The binder covers a face of the target, a VRR-NUC domain-containing protein from Eubacteriales, made up of a short strand, a neighboring helix and the loops around them. It is a 126-residue nanobody that reaches this surface mainly through CDR3, with support from CDR1. The structures and binding outcomes here are all computational estimates, and none has been measured.

Target sequence: MRENVIERALRDAIKKQGGWCLKFVSPGTAGVPDRICLLPGGVIAFAELKAPGKHIKDGSLQEFWGKELDRMDFHWCEINTTEDAKALARYLGNLSRLRTGKEVSRRE

Starting nanobody: EVQLQASGGGLVQAGGSLRLSCAASGRTRILKDMAWFRQAPGKEREFVTAIGLDDGSTSYTDSVKGRFTISRDNAKNTVYLEMNSLKPEDTAVYYCATNIVKIYPSEYRAALFDYWGQGTQVTVSS

Computed backbone of the complex, before any changes:
């Protein structure tokens, strides 16, 4: 499975949840996550995309930024499969509905 | 493919103790929090306790504070729930659950977890 298939799955899944999954770029700052997801209720998450079997390397700038986002209580995760992408979108969608007073148990 | 296996349930008299285990397998590197939920017949699943897999931080619902202890063994990808001073109202099917994002303690709702184990029955008789 290629990384661009995972990116499309994430974009599509976030859109279905009422959000936007955008490319995240910080000129002059290396290693920031690939994607930022925005959903109603002030919901923000960052995602680092890797092809299946690849991982964020120990000691890398990507690892540094992931740990910093977690420490600051921003949502962040590594996405390796389309299943991960769907899991993130479901989490963020349910969080968005909880924060905006909508029912989560009806999502089926 | 994350898989969770909960075990350790059983029948116990009030005041007794049990230890539950939740073993994770598959792609465990990406997991952030592990939680226990319980469901009594005819009721919704309710939050019991959670532990952060990276930092060891813990949260407990009020009704179990001082009686239940959650712990982790990251080398074994396993989380434990020690339940002491058990009461008949603790009777439920206990489920472990996990996710790939860190959750704030006040937002531990079942709907925010995407990976679930099979339940293990805990029955507390008087």
């Amino acid at each position: 499975m290629r990384e661009n298939v995972i990116e499309r799955a994430l974009r599509d899944a976030i859109k279905k949840q009422g959000g936007w999954c955008l490319k995240f770029v910080s000129p002059g700052t290396a290693g920031v996550p690939d994607r930022i997801c925005l959903l109603p209720g002030g919901v923000i998450a960052f995602a680092e995309l890797k092809a299946p079997g690849k991982h964020i390397k120990d000691g890398s700038l990507q690892e540094f930024w992931g740990k910093e986002l977690d420490r600051m209580d921003f949502h962040w995760c590594e996405i390796n499969t389309t299943e991960d992408a769907k899991a993130l979108a479901r989490y963020l969608g349910n969080l968005s509905r909880l924060r905006t007073g909508k029912e989560v148990s009806r999502r089926e | 493919e994350v898989q969770l296996q909960a075990s350790g349930g059983g029948l116990v008299q009030a005041g007794g103790s049990l230890r539950l285990s939740c073993a994770a397998s598959g792609r465990t590197r990406i997991l952030k929090d592990m939680a226990w939920f319980r469901q009594a017949p005819g009721k919704e699943r309710e939050f019991v306790t959670a532990i952060g897999l990276d930092d060891g931080s813990t949260s407990y619902t009020d009704s179990v504070k001082g009686r239940f202890t959650i712990s982790r063994d990251n080398a074994k990808n396993t989380v434990y729930l020690e339940m002491n001073s058990l009461k008949p109202e603790d009777t439920a099917v206990y489920y472990c659950a996990t996710n790939i994002v860190k959750i704030y303690p006040s937002e531990y709702r079942a709907a925010l977890f995407d990976y679930w184990g099979q339940g293990t029955q805990v029955t507390v008789s008087s």

Numbering is sequential along each chain, rather than by an antibody scheme. Replacements are always in the binder, and each step is compared with the current lead, initially the starting nanobody.

## Step 1: I30V, K32V, L112Q

Together, I30V, K32V and L112Q are predicted to be very harmful. The variant has no reliable docked position, so only the old contacts can guide us. Binder I30 rests against target E78, binder K32 forms a salt bridge with target D70 and a hydrogen bond to the backbone of target W76, and binder L112 lies against target Y91, N94, L95 and L98. Removing the charge or putting a polar amide on that largely hydrophobic patch could each be costly.

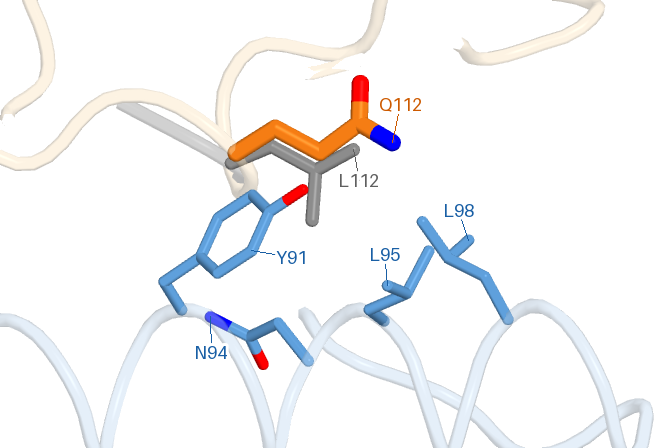
L112Q, laid onto the earlier design's pose, near target Y91, N94, L95 and L98, with the old side chain gray, the new one orange and target residues blue. Only one of the repeated predictions is pictured each time, with dashes for its possible hydrogen bonds; the text follows the consensus of the predictions, so the two can differ.

## Step 2: Y104L

Y104L, in CDR3, is predicted to be harmless but no improvement. The tyrosine touches target D73 and H75 and hydrogen-bonds to the D73 backbone, whereas leucine keeps only the contact with D73. That hydrogen bond seems dispensable. The current lead is unchanged.

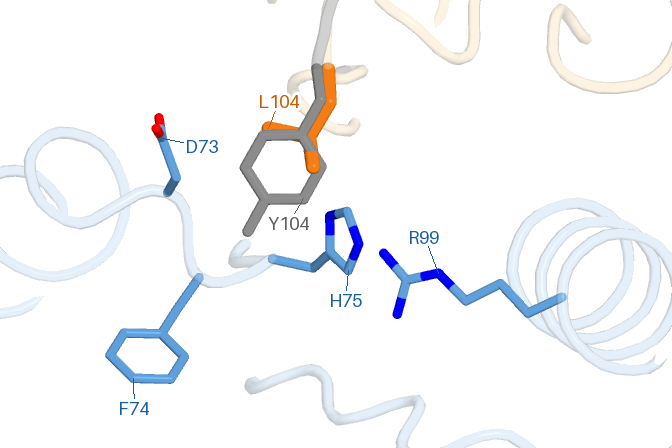
Y104L with target D73, F74, H75 and R99.

## Step 3: Y104L, A111V

Pairing Y104L with A111V is computed to be favorable, and both enter the current lead. Since Y104L alone is neutral, A111V is the likely source of the gain. Valine touches target N94 and V104 as alanine does, and its extra carbons may fill the space better. The gain comes even though this position loses its backbone hydrogen bond to N94 and binder Y115 eases away from target A87.

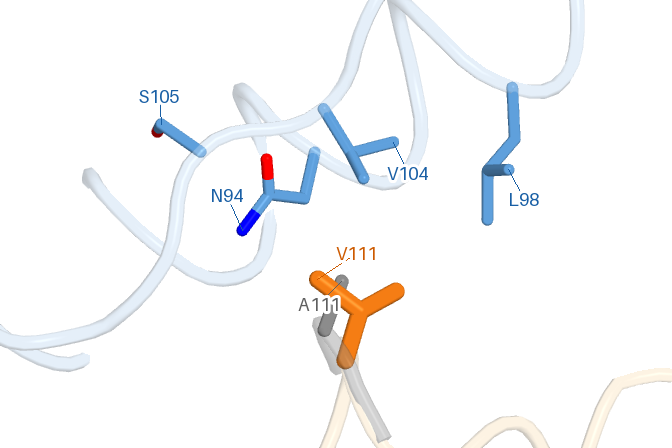
A111V beside target N94, L98, V104 and S105.

## Step 4: Y115F

The calculation is indifferent to Y115F, which is not kept. The tyrosine only grazes target D84, A87 and R107, and phenylalanine just brushes A87. At the fringe of the interface, the hydroxyl apparently matters little.

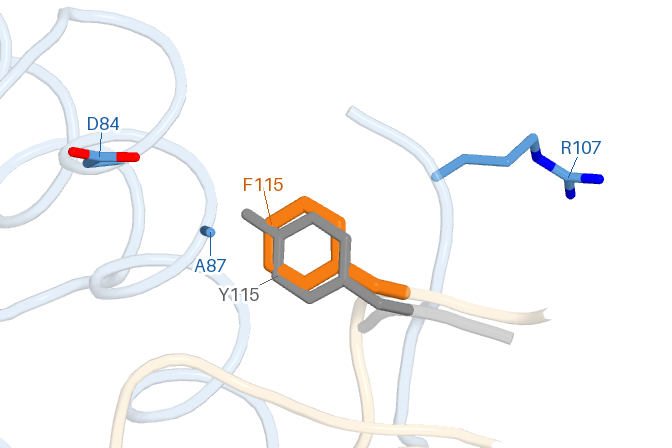
Y115F near target D84, A87 and R107.

## Step 5: R27D, K102H, V111L

The variant with R27D, K102H and V111L is predicted to bind more weakly. R27D turns a salt bridge with target D84 into a meeting of negative charges. K102H gives up a salt bridge with target D73 and hydrogen bonds to target D70 and H75, leaving only contact with D70. Leucine at 111 adds contact with target L98 and regains the backbone bond to target N94, so the lost positive charges are the more plausible culprits.

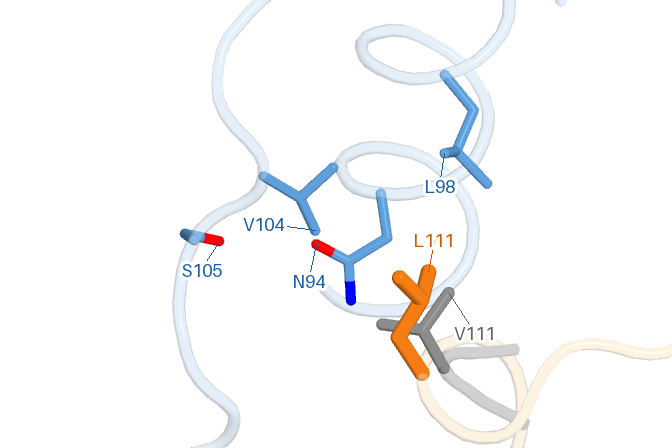
V111L with target N94, L98, V104 and S105.

## Step 6: I100F, L104D

I100F plus L104D is expected to hurt. Phenylalanine keeps the isoleucine's contacts with target C77 and D84 and also reaches target I79, A87 and L88. Aspartate at 104, however, loses touch with target D73, perhaps through charge repulsion, and binder K102 loses its hydrogen bond to the backbone of target D70. Whether the phenylalanine is useful alone remains open.

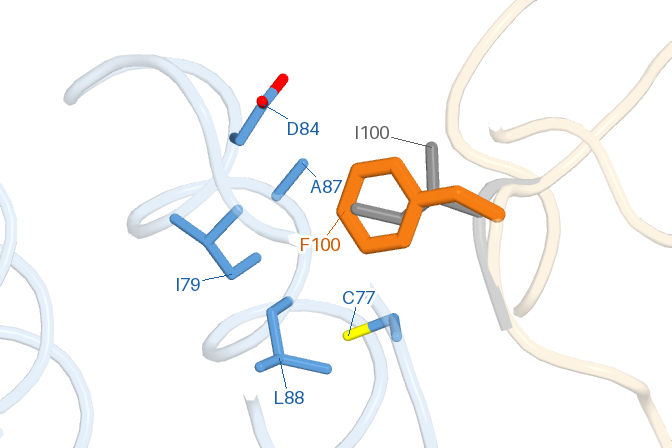
I100F among target C77, I79, D84, A87 and L88.

## Step 7: K102R, Y115D

The calculation disfavors K102R with Y115D. Arginine preserves the hydrogen bonds to target D70 and H75 but not the salt bridge with target D73, suggesting that geometry matters here as well as charge. Aspartate at 115 makes no lasting contact. Elsewhere, binder I100 slips off target C77, while binder E107 gains contact with target L95.

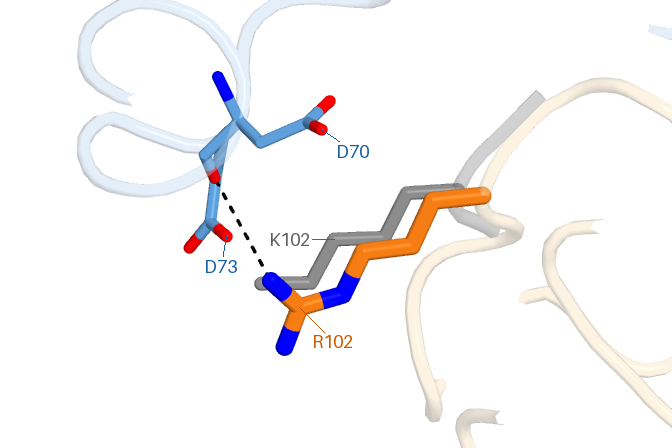
K102R beside target D70 and D73.

## Step 8: R29S, V111E

Combining R29S and V111E is computed to be unfavorable. In CDR1, R29 leans on target H55 and forms a salt bridge with target E78, while the short serine hardly reaches H55. Glutamate at 111 still touches target V104 and trades packing against target N94 for a backbone hydrogen bond. Either the loss of bulk at 29 or a charge beside a hydrophobic residue could be responsible.

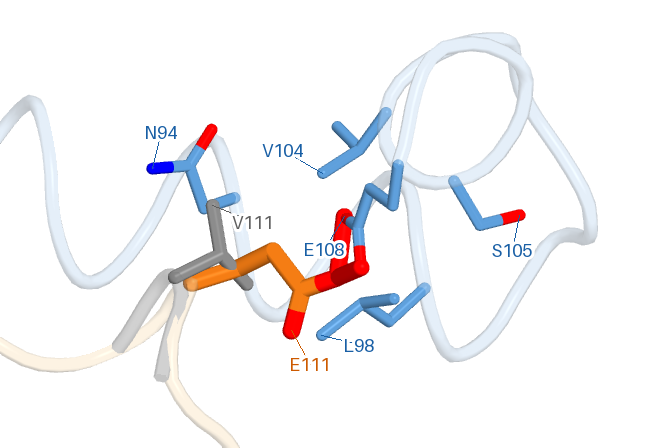
V111E near target N94, L98, V104, S105 and E108.

## Step 9: R29L, L104V

With R29L and L104V, the nanobody is predicted to bind far more weakly. Leucine at 29 holds neither target H55 nor E78, and valine at 104 only skims target D73 and H75. The losses spread: binder I100 leaves target C77, and binder K102 loses its bonds to target D70 and D73. Binder L104 may help seat this stretch of CDR3, though the pair cannot be separated.

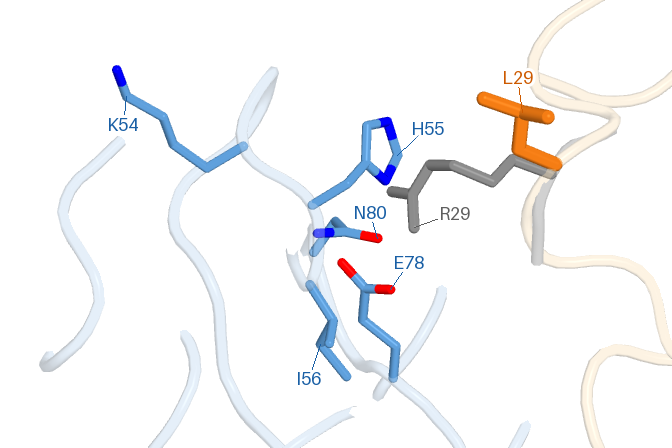
R29L with target K54, H55, I56, E78 and N80.

## Step 10: I103V

I103V is expected to help and joins the current lead. The shorter side chain has less contact with target Y91, but the neighboring binder L104 now settles against target H75. One reading is that trimming a methyl group lets the loop sit more comfortably.

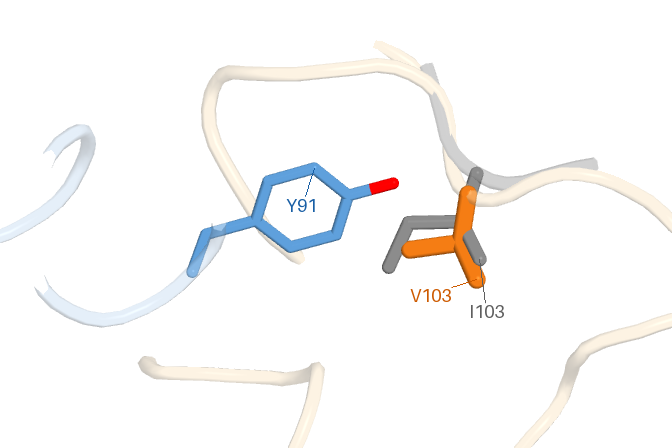
I103V next to target Y91.

## Step 11: I100L, L104F

I100L together with L104F is predicted to be harmful. Position 100 still touches target C77 and D84, position 104 still touches target D73 and H75, and binder I30 picks up contact with target E78. These contacts do not explain the decline.

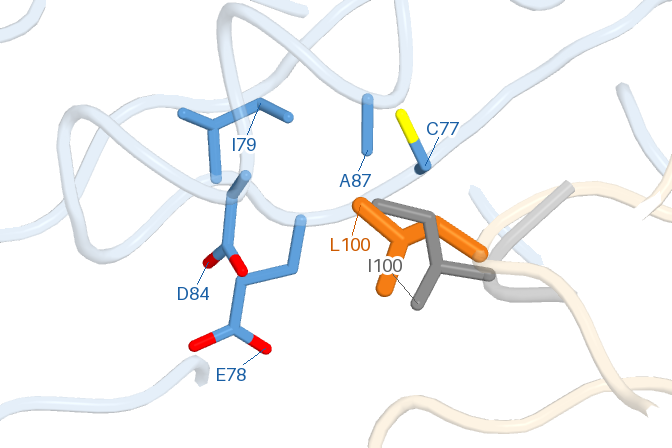
I100L with target C77, E78, I79, D84 and A87.

## Step 12: R29F, N99A, R109E

R29F, N99A and R109E are favored by the calculation, and all three are carried forward. Phenylalanine keeps contact with target H55, a reasonable partner for an aromatic ring, while giving up the salt bridge with target E78 and a hydrogen bond to the backbone of target I56. Alanine at 99 sits against target Y91, which asparagine scarcely meets. Glutamate at 109 touches target L98 just as arginine does.

Binder I100 also extends its contact to target A87 and L88, and binder K102 lies against target D70. This suggests a snugger CDR3, but no single replacement can take the credit.

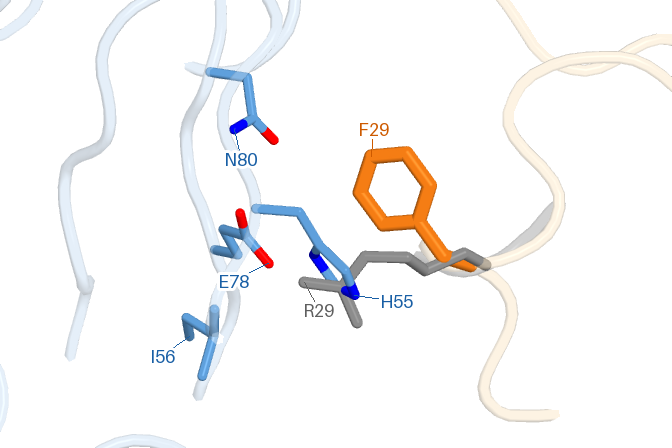
R29F near target H55, I56, E78 and N80.

## Step 13: F29V, A99G, V111F

The set F29V, A99G and V111F is computed to be strongly unfavorable. Valine still touches target H55, but glycine loses target Y91 and may make the loop more flexible. Phenylalanine at 111 adds contacts with target N94 and L98, yet binder I100 withdraws from target A87 and L88, and binder R27 loses a hydrogen bond to target N80. Added bulk at the edge does not appear to offset a looser center.

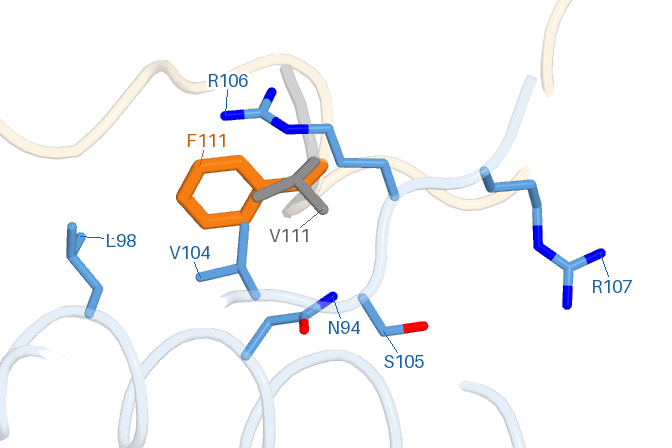
V111F with target N94, L98, V104, S105, R106 and R107.

## Step 14: I100L, L112N, D114G

I100L, L112N and D114G are expected to hurt badly. Leucine at 100 misses target A87 and L88. Asparagine at 112 retains only target Y91, losing N94, L95 and L98. Glycine at 114 gives up contact with target A87 and salt bridges with target R90 and R107. Much of the hold on the helix is therefore gone, which probably outweighs a new hydrogen bond from binder Y115 to target D84. Binder D54 also comes close to the like-charged target D70.

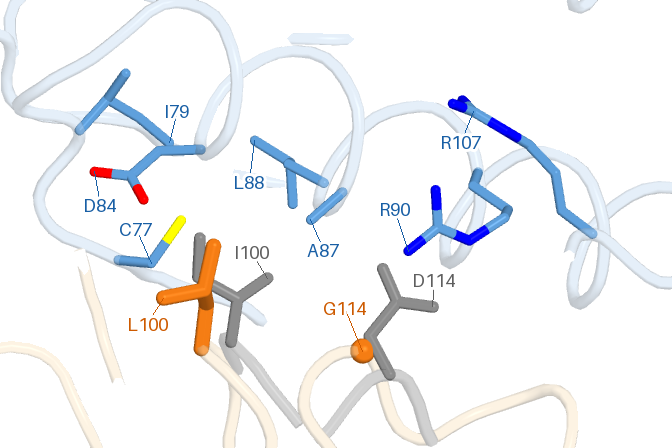
I100L and D114G with target C77, I79, D84, A87, L88, R90 and R107.

## Step 15: G52Y, D114N

With G52Y and D114N, the design is predicted to bind more tightly, and it becomes the current lead. Asparagine drops the salt bridges with target R90 and R107, but stays against target A87 and hydrogen-bonds to its backbone. Exposed salt bridges often contribute little, which may be why they can be spared. Position 52, in CDR2, has no stable target contact before or after, so any effect from it would presumably be indirect.

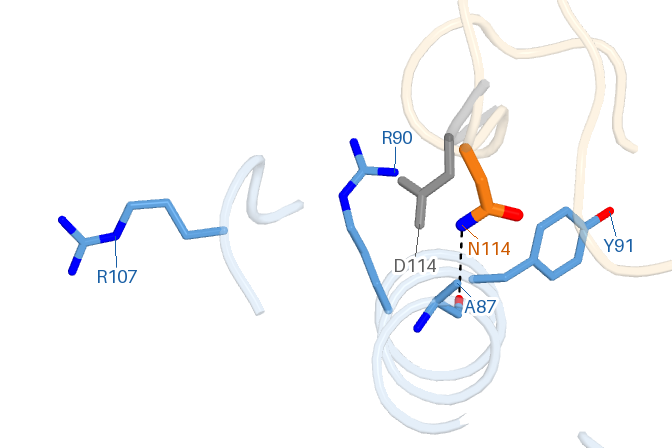
D114N beside target A87, R90, Y91 and R107.

## Step 16: F29N, V101N

The calculation strongly disfavors F29N with V101N. Asparagine at 29 makes only glancing contact with target H55 and E78. Valine at 101 nestles among target H75, C77 and Y91. Its replacement gains a hydrogen bond to H75 but loses C77, as does binder I100. A polar amide plausibly fits this hydrophobic spot poorly, though the lost ring at 29 may also contribute.

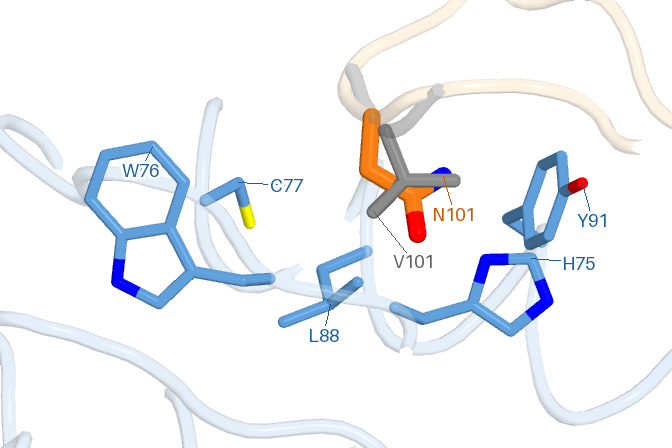
V101N among target H75, W76, C77, L88 and Y91.

## The resulting design

The best design comes from step 15 and carries R29F, G52Y, N99A, I103V, Y104L, R109E, A111V and D114N. Its interface is modelled with confidence, and it is predicted to bind far more tightly than the starting nanobody.

Final sequence: EVQLQASGGGLVQAGGSLRLSCAASGRTFILKDMAWFRQAPGKEREFVTAIYLDDGSTSYTDSVKGRFTISRDNAKNTVYLEMNSLKPEDTAVYYCATAIVKVLPSEYEAVLFNYWGQGTQVTVSS

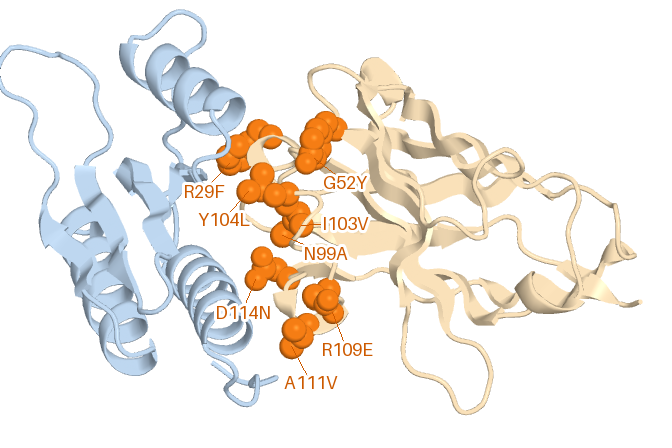
The final complex, with the target pale blue, the binder pale orange and side chains that differ from the start as orange spheres.

## What this target wants

The predictions favor a hydrophobic CDR3 core, with binder A99, I100, V101 and L112 covering target C77, A87, L88, Y91, L95 and L98. Around it they favor modest aliphatic side chains: valine at 103 and 111, and leucine at 104, where tyrosine also serves. Phenylalanine at 29 against target H55 and asparagine at 114 against target A87 belong to favored combinations.

The best design also keeps its positive charges facing target acids: binder R27 with D84, K32 with D70, and K102 with D73. Binder E107 pairs with target R99.

The predictions argue against polar residues at 101 and 112, acids at 27 and 104, glycine at 99 and 114, leucine at 100, and replacing K102. Those warnings all come from combined replacements, so they are less certain than the support for I103V and A111V.